# Interface mutations in a nanobody designed against enamine/imine deaminase

Target, enamine/imine deaminase: MIQRFEVGSRFSEMAIHNGVAYLAGQVPLDDTADAYTQTQQVLAEIDKWLAKANSDKSKILMATVYLKEMADYAEMNRAWDEWVAPNNAPPRAAVEAKLANPNWKVEIVVTAAV

Starting nanobody (VHH): EVQLVESGGGLVQPGGSLTLSCAASGSDSDVLHVAWYRQAPGKKRELVAGIKGLTSRRYMDSVKGRFTISRDNAKNSVYLQMNSLRAEDTAVYYCAAMFFELDGGLEADRYWGQGTLVTVSS

The predicted pose of the binder on its target:
Amino acid sequence: MIQRFEVGSRFSEMAIHNGVAYLAGQVPLDDTADAYTQTQQVLAEIDKWLAKANSDKSKILMATVYLKEMADYAEMNRAWDEWVAPNNAPPRAAVEAKLANPNWKVEIVVTAAV
Amino acid sequence: EVQLVESGGGLVQPGGSLTLSCAASGSDSDVLHVAWYRQAPGKKRELVAGIKGLTSRRYMDSVKGRFTISRDNAKNSVYLQMNSLRAEDTAVYYCAAMFFELDGGLEADRYWGQGTLVTVSS
């Protein structure tokens, strides 16, 4: 019933159930980069995972953006606005949070229709 | 204690190939991400290639199609195959890895190797 992808000892990268894909929080690979670049990397990872679910960013049902510092809000949005699906922008929350790696400026959690 | 040891650097002619290796020791926990960075003289360290999780690979644009990152979990090793090398690829290459903490903490820690020099003669 539940389809799981890249099941590690602690978490799976994605689960699909009843036509919805649930992605693990996506974090930047290059944590030395600025907030704009880290956001681009996170969004690119989301695109890759959605494609594996036979979905795409126009089908995102909810996106939650966690920023280490709200000072990075504008740079995060700059990357977001370049990426977001025309006429299909998803519901989104953006909040400040301490992240597991202190060098991550952004983490994004999404769910999407499959 | 986690240690990352790079090897495989050296002098190579333009157009040539090298394989860099990174061996990890001292950790029983899952590796979260692995990556190769490089630093040319007078420049900041930059991401070259990385593996997020098990299979998600990323490359900087200037190396895409020429470099391939891979991992061998049985050997706790990460590799960077570098083909069609150019003078601009001359740098010290660093292996980086993130591990979950073994002491019950939830933070992911990043570790660096000491670097291996790659010189592409012009």

The site consists mostly of target loops: E6, G8 and R10 to S12; Q26 to T32; and A100 to W104. The strand residue E13 and the helical residues Q41, E45 and K48 complete a surface that mixes charged and nonpolar side chains.

All structures here are models, and each effect on binding is a computational judgement of a modelled interface, not a measurement. Numbering is sequential along each chain and follows no antibody scheme. Each mutant is built on, and compared with, the best design so far, called the working design.

## 1. K52L, L54R and R110T

K52L and L54R in CDR2, with R110T in CDR3, are predicted to be neutral together. The mutations move a positive charge along CDR2 and remove one from CDR3. Neither the starting nanobody nor the mutant can be placed reliably on the target, so there are no contacts to interpret. The starting sequence remains the working design.

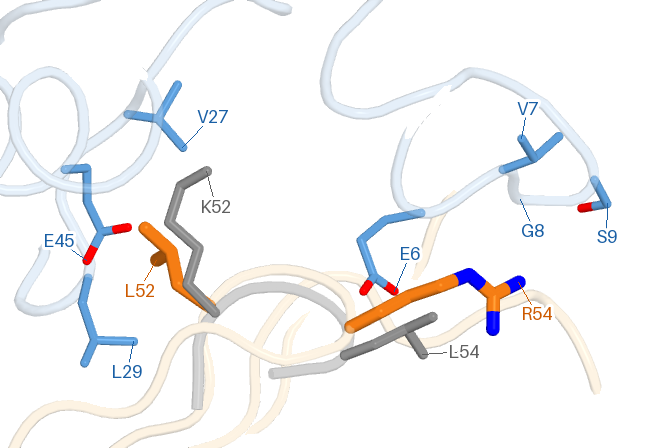
Binder mutations K52L and L54R near target E6, V27, L29 and E45, with old side chains in gray, new ones in orange and target residues in blue. Only one of the repeated predictions is pictured each time, with dashes for its possible hydrogen bonds; the text follows the consensus of the predictions, so the two can differ.

## 2. S56T

The calculation disfavors S56T in CDR2, and it is not kept. Threonine retains the hydroxyl and adds a methyl branch close to the backbone. With the binding geometry still uncertain, the models offer no structural explanation.

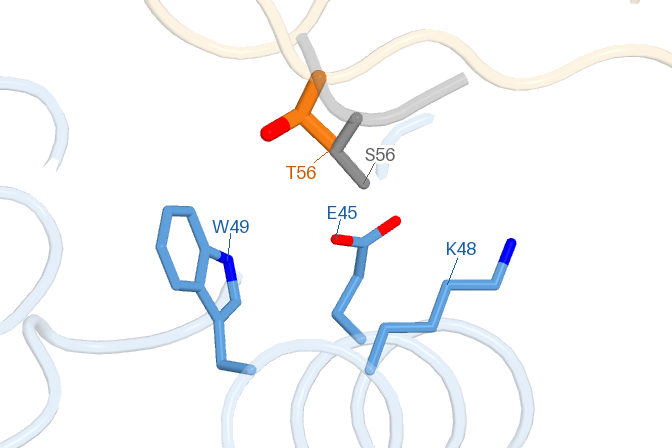
Binder mutation S56T with target E45, K48 and W49.

## 3. F100W, L106S and A108I

The CDR3 mutations F100W, L106S and A108I are jointly predicted to be beneficial. The nanobody now takes a defined position on the target. Binder W100 rests against target F11, while binder I108 lies against target A100 and shares a backbone-to-backbone hydrogen bond with it. Binder S106 has no persistent partner.

The larger side chains at 100 and 108 plausibly cover nonpolar surface that their predecessors could not, although no single mutation can be credited. All three enter the working design.

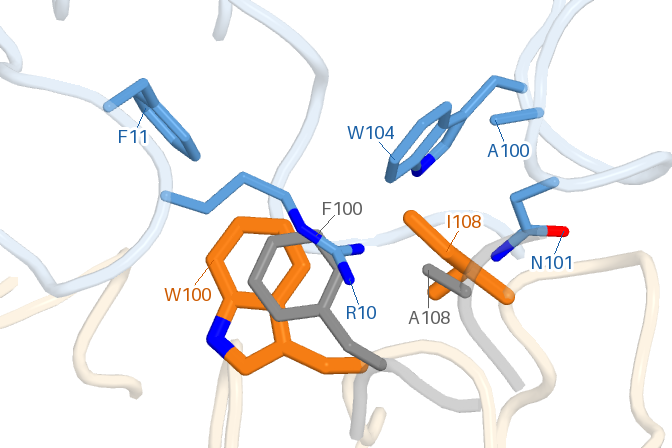
Binder mutations F100W and A108I with target R10, F11, A100, N101 and W104.

## 4. G50M and R110K

Combining G50M in CDR2 with R110K in CDR3 is predicted to be severely deleterious. In the working design, binder G50 grazes target L29 and binder R110 forms a salt bridge with target D31. The mutant no longer docks convincingly. Lysine preserves the charge, so crowding by methionine where there was no side chain seems the likelier cause, but the two effects are not separated. Neither mutation is retained.

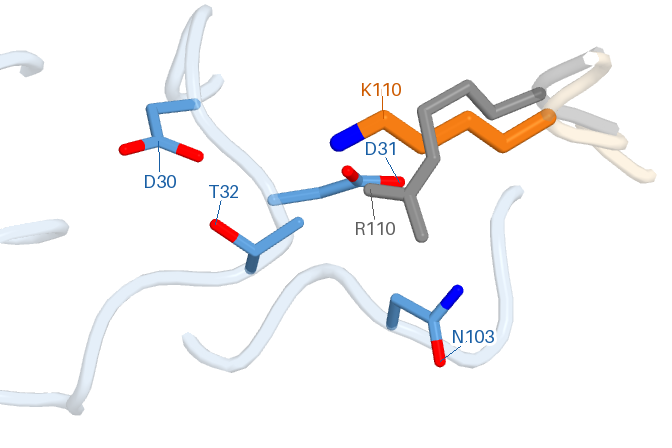
Binder mutation R110K, superimposed on the earlier design's pose, with target D30, D31, T32 and N103.

## 5. G53R and E107T

G53R in CDR2 and E107T in CDR3 are favored by the calculation as a pair. Binder G53 has no lasting contact with the target, whereas R53 lies against target F11 and E13 and forms a salt bridge with the latter. Binder T107 only brushes target A100 and P102, where E107 had packed against P102. Elsewhere, binder R58 gains contact with target L29, and binder I108 with target N101.

Arginine suits this spot because its long chain can lie along an aromatic ring while its charged tip meets a carboxylate. That probably contributes to the gain, though removing the acid at 107 may also help. Both mutations are carried forward.

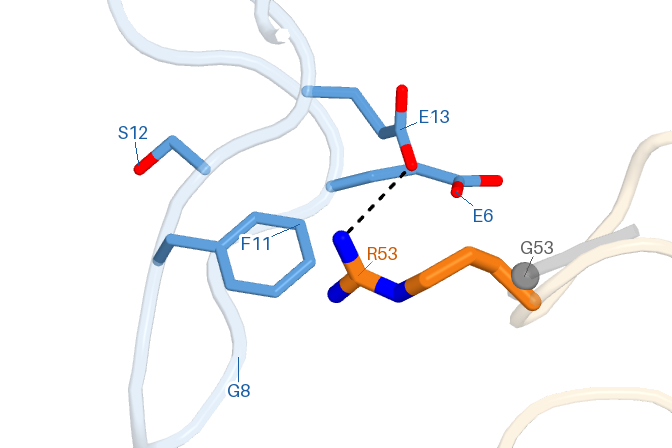
Binder mutation G53R with target E6, F11, S12 and E13.

## 6. K52Y and R53F

The CDR2 pair K52Y and R53F is strongly disfavored by the calculation. Binder K52 hydrogen-bonds to target Q26 and lies against V27 and E45, while binder R53 engages target F11 and E13. With aromatic rings at both positions, no reliable placement remains. The likely reason is that bulky, uncharged groups replace flexible cations beside acidic target residues. The working design is unchanged.

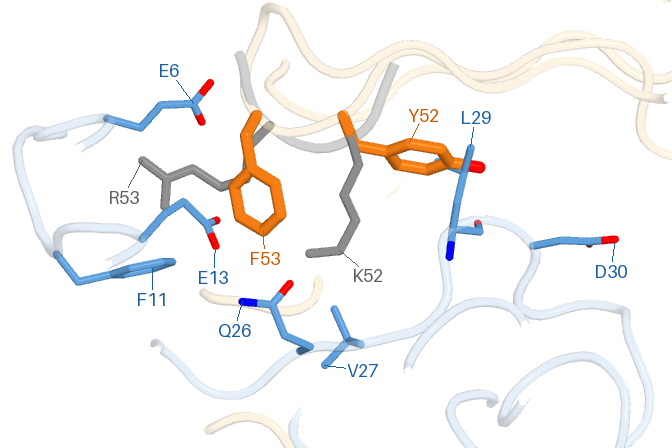
Binder mutations K52Y and R53F, superimposed on the earlier design's pose, with target F11, E13, Q26 and V27.

## 7. E101D

E101D in CDR3 is predicted to be harmless but brings no gain. Either acid forms a salt bridge with target R10, which suggests that this pairing tolerates a shorter side chain. Binder framework residue Y37 loses its packing against target T32 at no evident cost. The working design keeps E101.

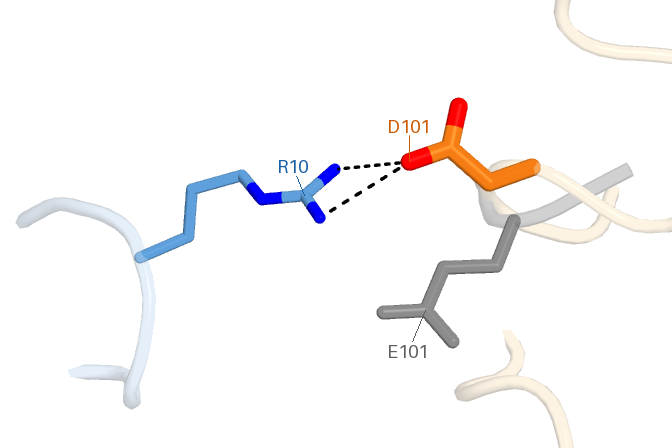
Binder mutation E101D with target R10.

## 8. D30E

The calculation is indifferent to D30E in the binder's CDR1. The aspartate only just reaches target S9, and the longer glutamate hydrogen-bonds to it. Such a bond may do little more than replace one made with water, which would explain the lack of benefit. The mutation is not adopted.

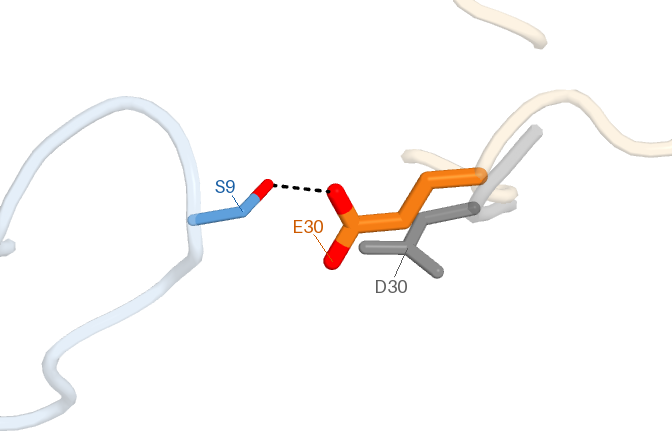
Binder mutation D30E with target S9.

## 9. K52N

K52N in CDR2 is predicted to be very harmful. The lysine's hydrogen bond to target Q26 and its packing against V27 and E45 give way to a glancing contact with target E13. Its neighbours suffer too: binder R53 stops packing against target E13, and binder T55 loses a backbone hydrogen bond to target E6.

Asparagine is polar but short and uncharged. This single mutation suggests that the reach or charge of lysine helps seat the surrounding loop, and K52 stays.

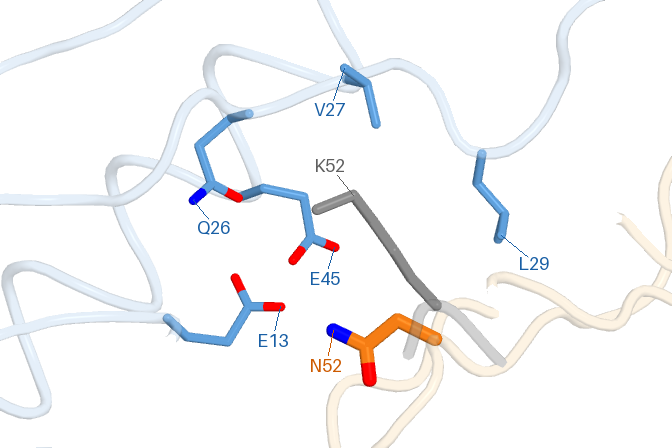
Binder mutation K52N with target E13, Q26, V27, L29 and E45.

## 10. M98Q

M98Q in CDR3 is predicted to be helpful. Methionine simply rests against target D31, whereas glutamine hydrogen-bonds to the backbone of target L29 and to target N101 and W104. The side chains are similar in size, but an amide both donates and accepts hydrogen bonds, and here it appears to satisfy polar groups between two target loops. Q98 joins the working design.

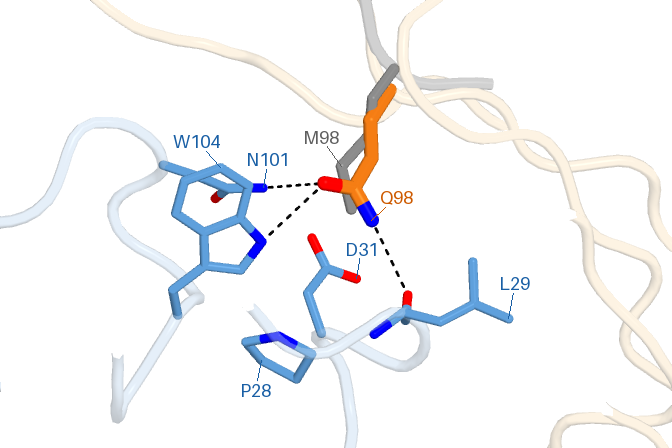
Binder mutation M98Q with target L29, D31, N101 and W104.

## 11. L32N, G105P and R110T

The mutant carrying L32N in CDR1 and G105P and R110T in CDR3 is disfavored by the calculation. Binder L32 packs against target W104, and asparagine gives up that contact. Binder position 105 holds no stable contact as either glycine or proline. At binder position 110, the packing and salt bridge with target D31 are exchanged for hydrogen bonds to target D31 and N101.

Lost nonpolar contact, lost charge pairing or a stiffer loop could each be responsible. None of the three mutations is kept.

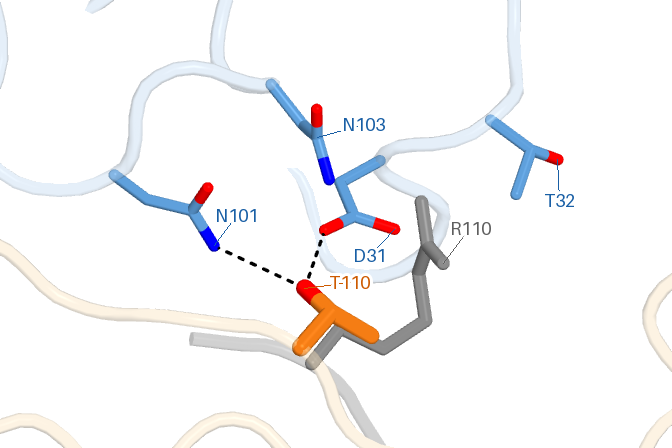
Binder mutation R110T with target D31, T32, N101 and N103.

## 12. L32N

On its own, L32N is also predicted to be deleterious. Binder N32 only skims target W104, whose indole ring is presumably better matched by leucine. Binder K52 gains a salt bridge with target E13 but leaves V27, and binder W100 no longer packs against target R10. L32N could therefore account for the previous result, although that does not clear the other two mutations. The working design retains L32.

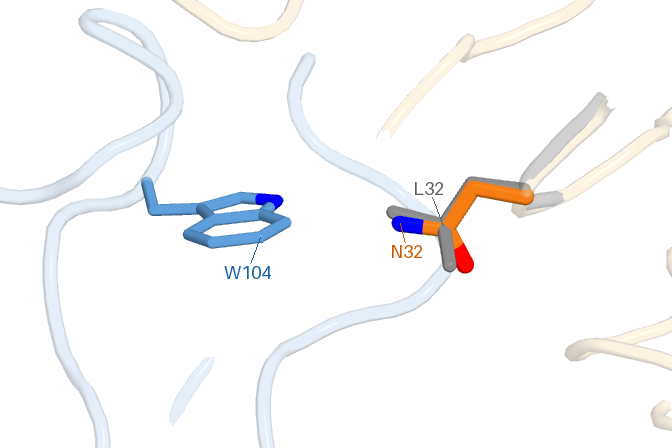
Binder mutation L32N with target W104.

## 13. R53G and I108V

The calculation heavily disfavors R53G in CDR2 combined with I108V in CDR3. Binder V108 keeps the backbone hydrogen bond with target A100 and the packing against target A100, N101 and W104. Binder G53, in contrast, forfeits the salt bridge with target E13, the hydrogen bond to the F11 backbone and the packing against both.

Binder L54 also loses its backbone hydrogen bond to target E6, and binder W100 and T107 lose their packing against target R10 and P102, respectively. The pattern points to removal of the arginine as the main cause, though valine is not tested alone. Both mutations are discarded.

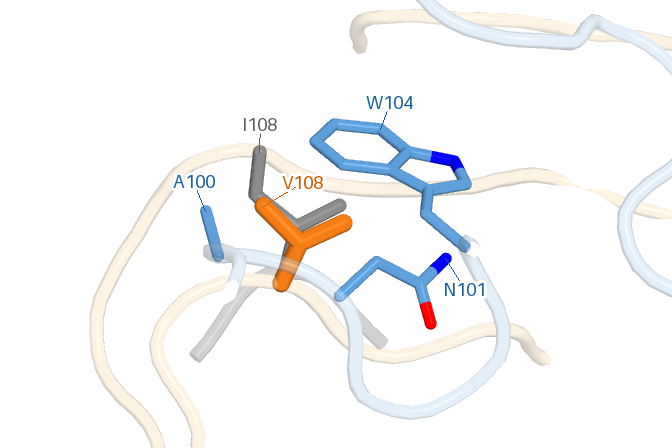
Binder mutation I108V with target A100, N101 and W104.

## 14. G50R, R53N and I108V

G50R and R53N in CDR2, with I108V in CDR3, are predicted to be highly deleterious. The mutant has no dependable docked position, so only the former contacts can guide interpretation. Asparagine at binder position 53 cannot form a salt bridge with target E13, and arginine at 50 may not fit beside target L29. Valine is less suspect, having preserved its contacts in mutant 13. The working design stands.

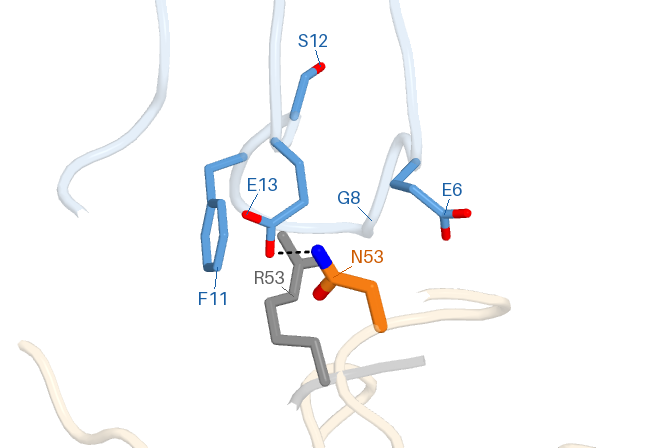
Binder mutation R53N with target E6, F11, S12 and E13.

## 15. G50A, I51F and R110K

Together, G50A and I51F in CDR2 and R110K in CDR3 are predicted to be very harmful. Binder K110 reproduces the arginine's packing and salt bridge with target D31, but binder positions 50 and 51 lose their light contact with target L29. Packing is also lost between binder H33 and target L29, and between binder K52 and target V27 and E45. Binder R58 gains a salt bridge with target E45 and contact with K48, evidently without compensating.

Added bulk at 50 or 51 may displace CDR2, though the mutant does not show which matters more. It is set aside.

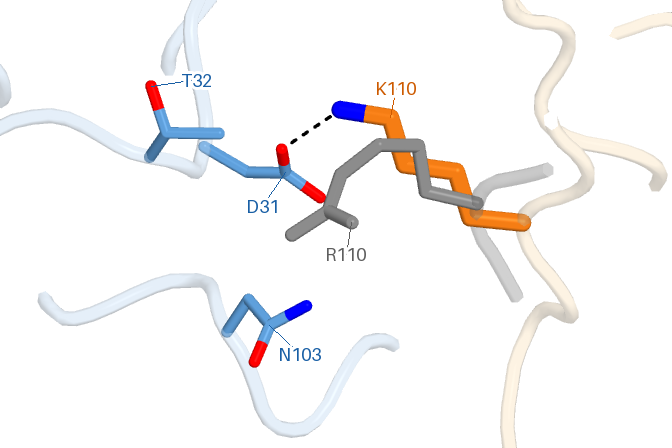
Binder mutation R110K with target D31, T32 and N103.

## 16. R58Q and R110T

R58Q in CDR2 with R110T in CDR3 is predicted to be neutral. Binder Q58 still lies against target L29 but no longer against Q41. Binder T110 again trades the salt bridge for hydrogen bonds to target D31 and N101, and binder R53 loses its hydrogen bond to the target F11 backbone.

Neither replaced arginine appears essential, unless opposing effects cancel. This also supports L32N as a liability in mutant 11. With no gain, the pair is not carried forward.

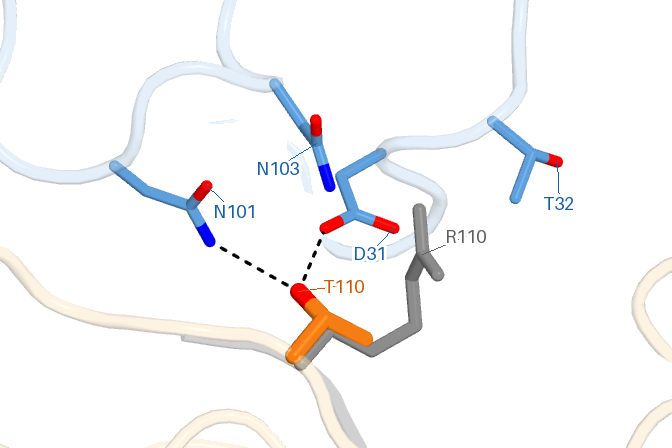
Binder mutation R110T with target D31, T32, N101 and N103.

## Final design

The best design overall is mutant 10, which differs from the start by G53R, M98Q, F100W, L106S, E107T and A108I. The calculation strongly favors it over the starting nanobody, although confidence in its predicted interface is only moderate.

Final nanobody: EVQLVESGGGLVQPGGSLTLSCAASGSDSDVLHVAWYRQAPGKKRELVAGIKRLTSRRYMDSVKGRFTISRDNAKNSVYLQMNSLRAEDTAVYYCAAQFWELDGGSTIDRYWGQGTLVTVSS

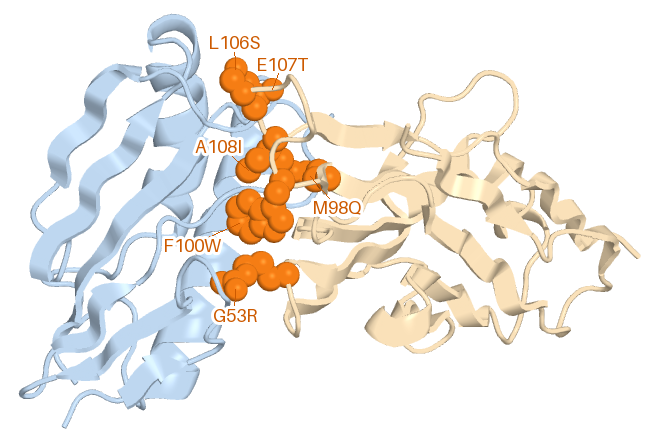
The whole final complex, with the target in pale blue, the binder in pale orange and side chains that differ from the start as orange spheres.

## What the predictions favor for this target

In CDR2, the predictions favor long, positively charged side chains at binder positions 52 and 53: lysine reaching target Q26, V27 and E45, and arginine spanning target F11 and E13. In CDR3, they favor glutamine at 98, where an amide links target L29 to N101 and W104.

Nonpolar contacts complement these polar ones. Binder L32 is preferred to asparagine against target W104. Binder W100 covers target R10 and F11, and binder I108 lies along the target A100 loop, though their benefit is seen only in combination. Framework residues Y37, L47 and W112 add contacts around target D30 and T32, but are untested.

There is latitude at binder positions 30 and 101, which accept either acid, and at 58 and 110, which together accept neutral polar side chains. An extra hydrogen bond does not by itself improve predicted binding. The predictions argue against short or aromatic replacements at binder positions 52 and 53. They also suggest keeping binder G50, since every mutant that enlarges it is strongly disfavored, although each carries other mutations as well.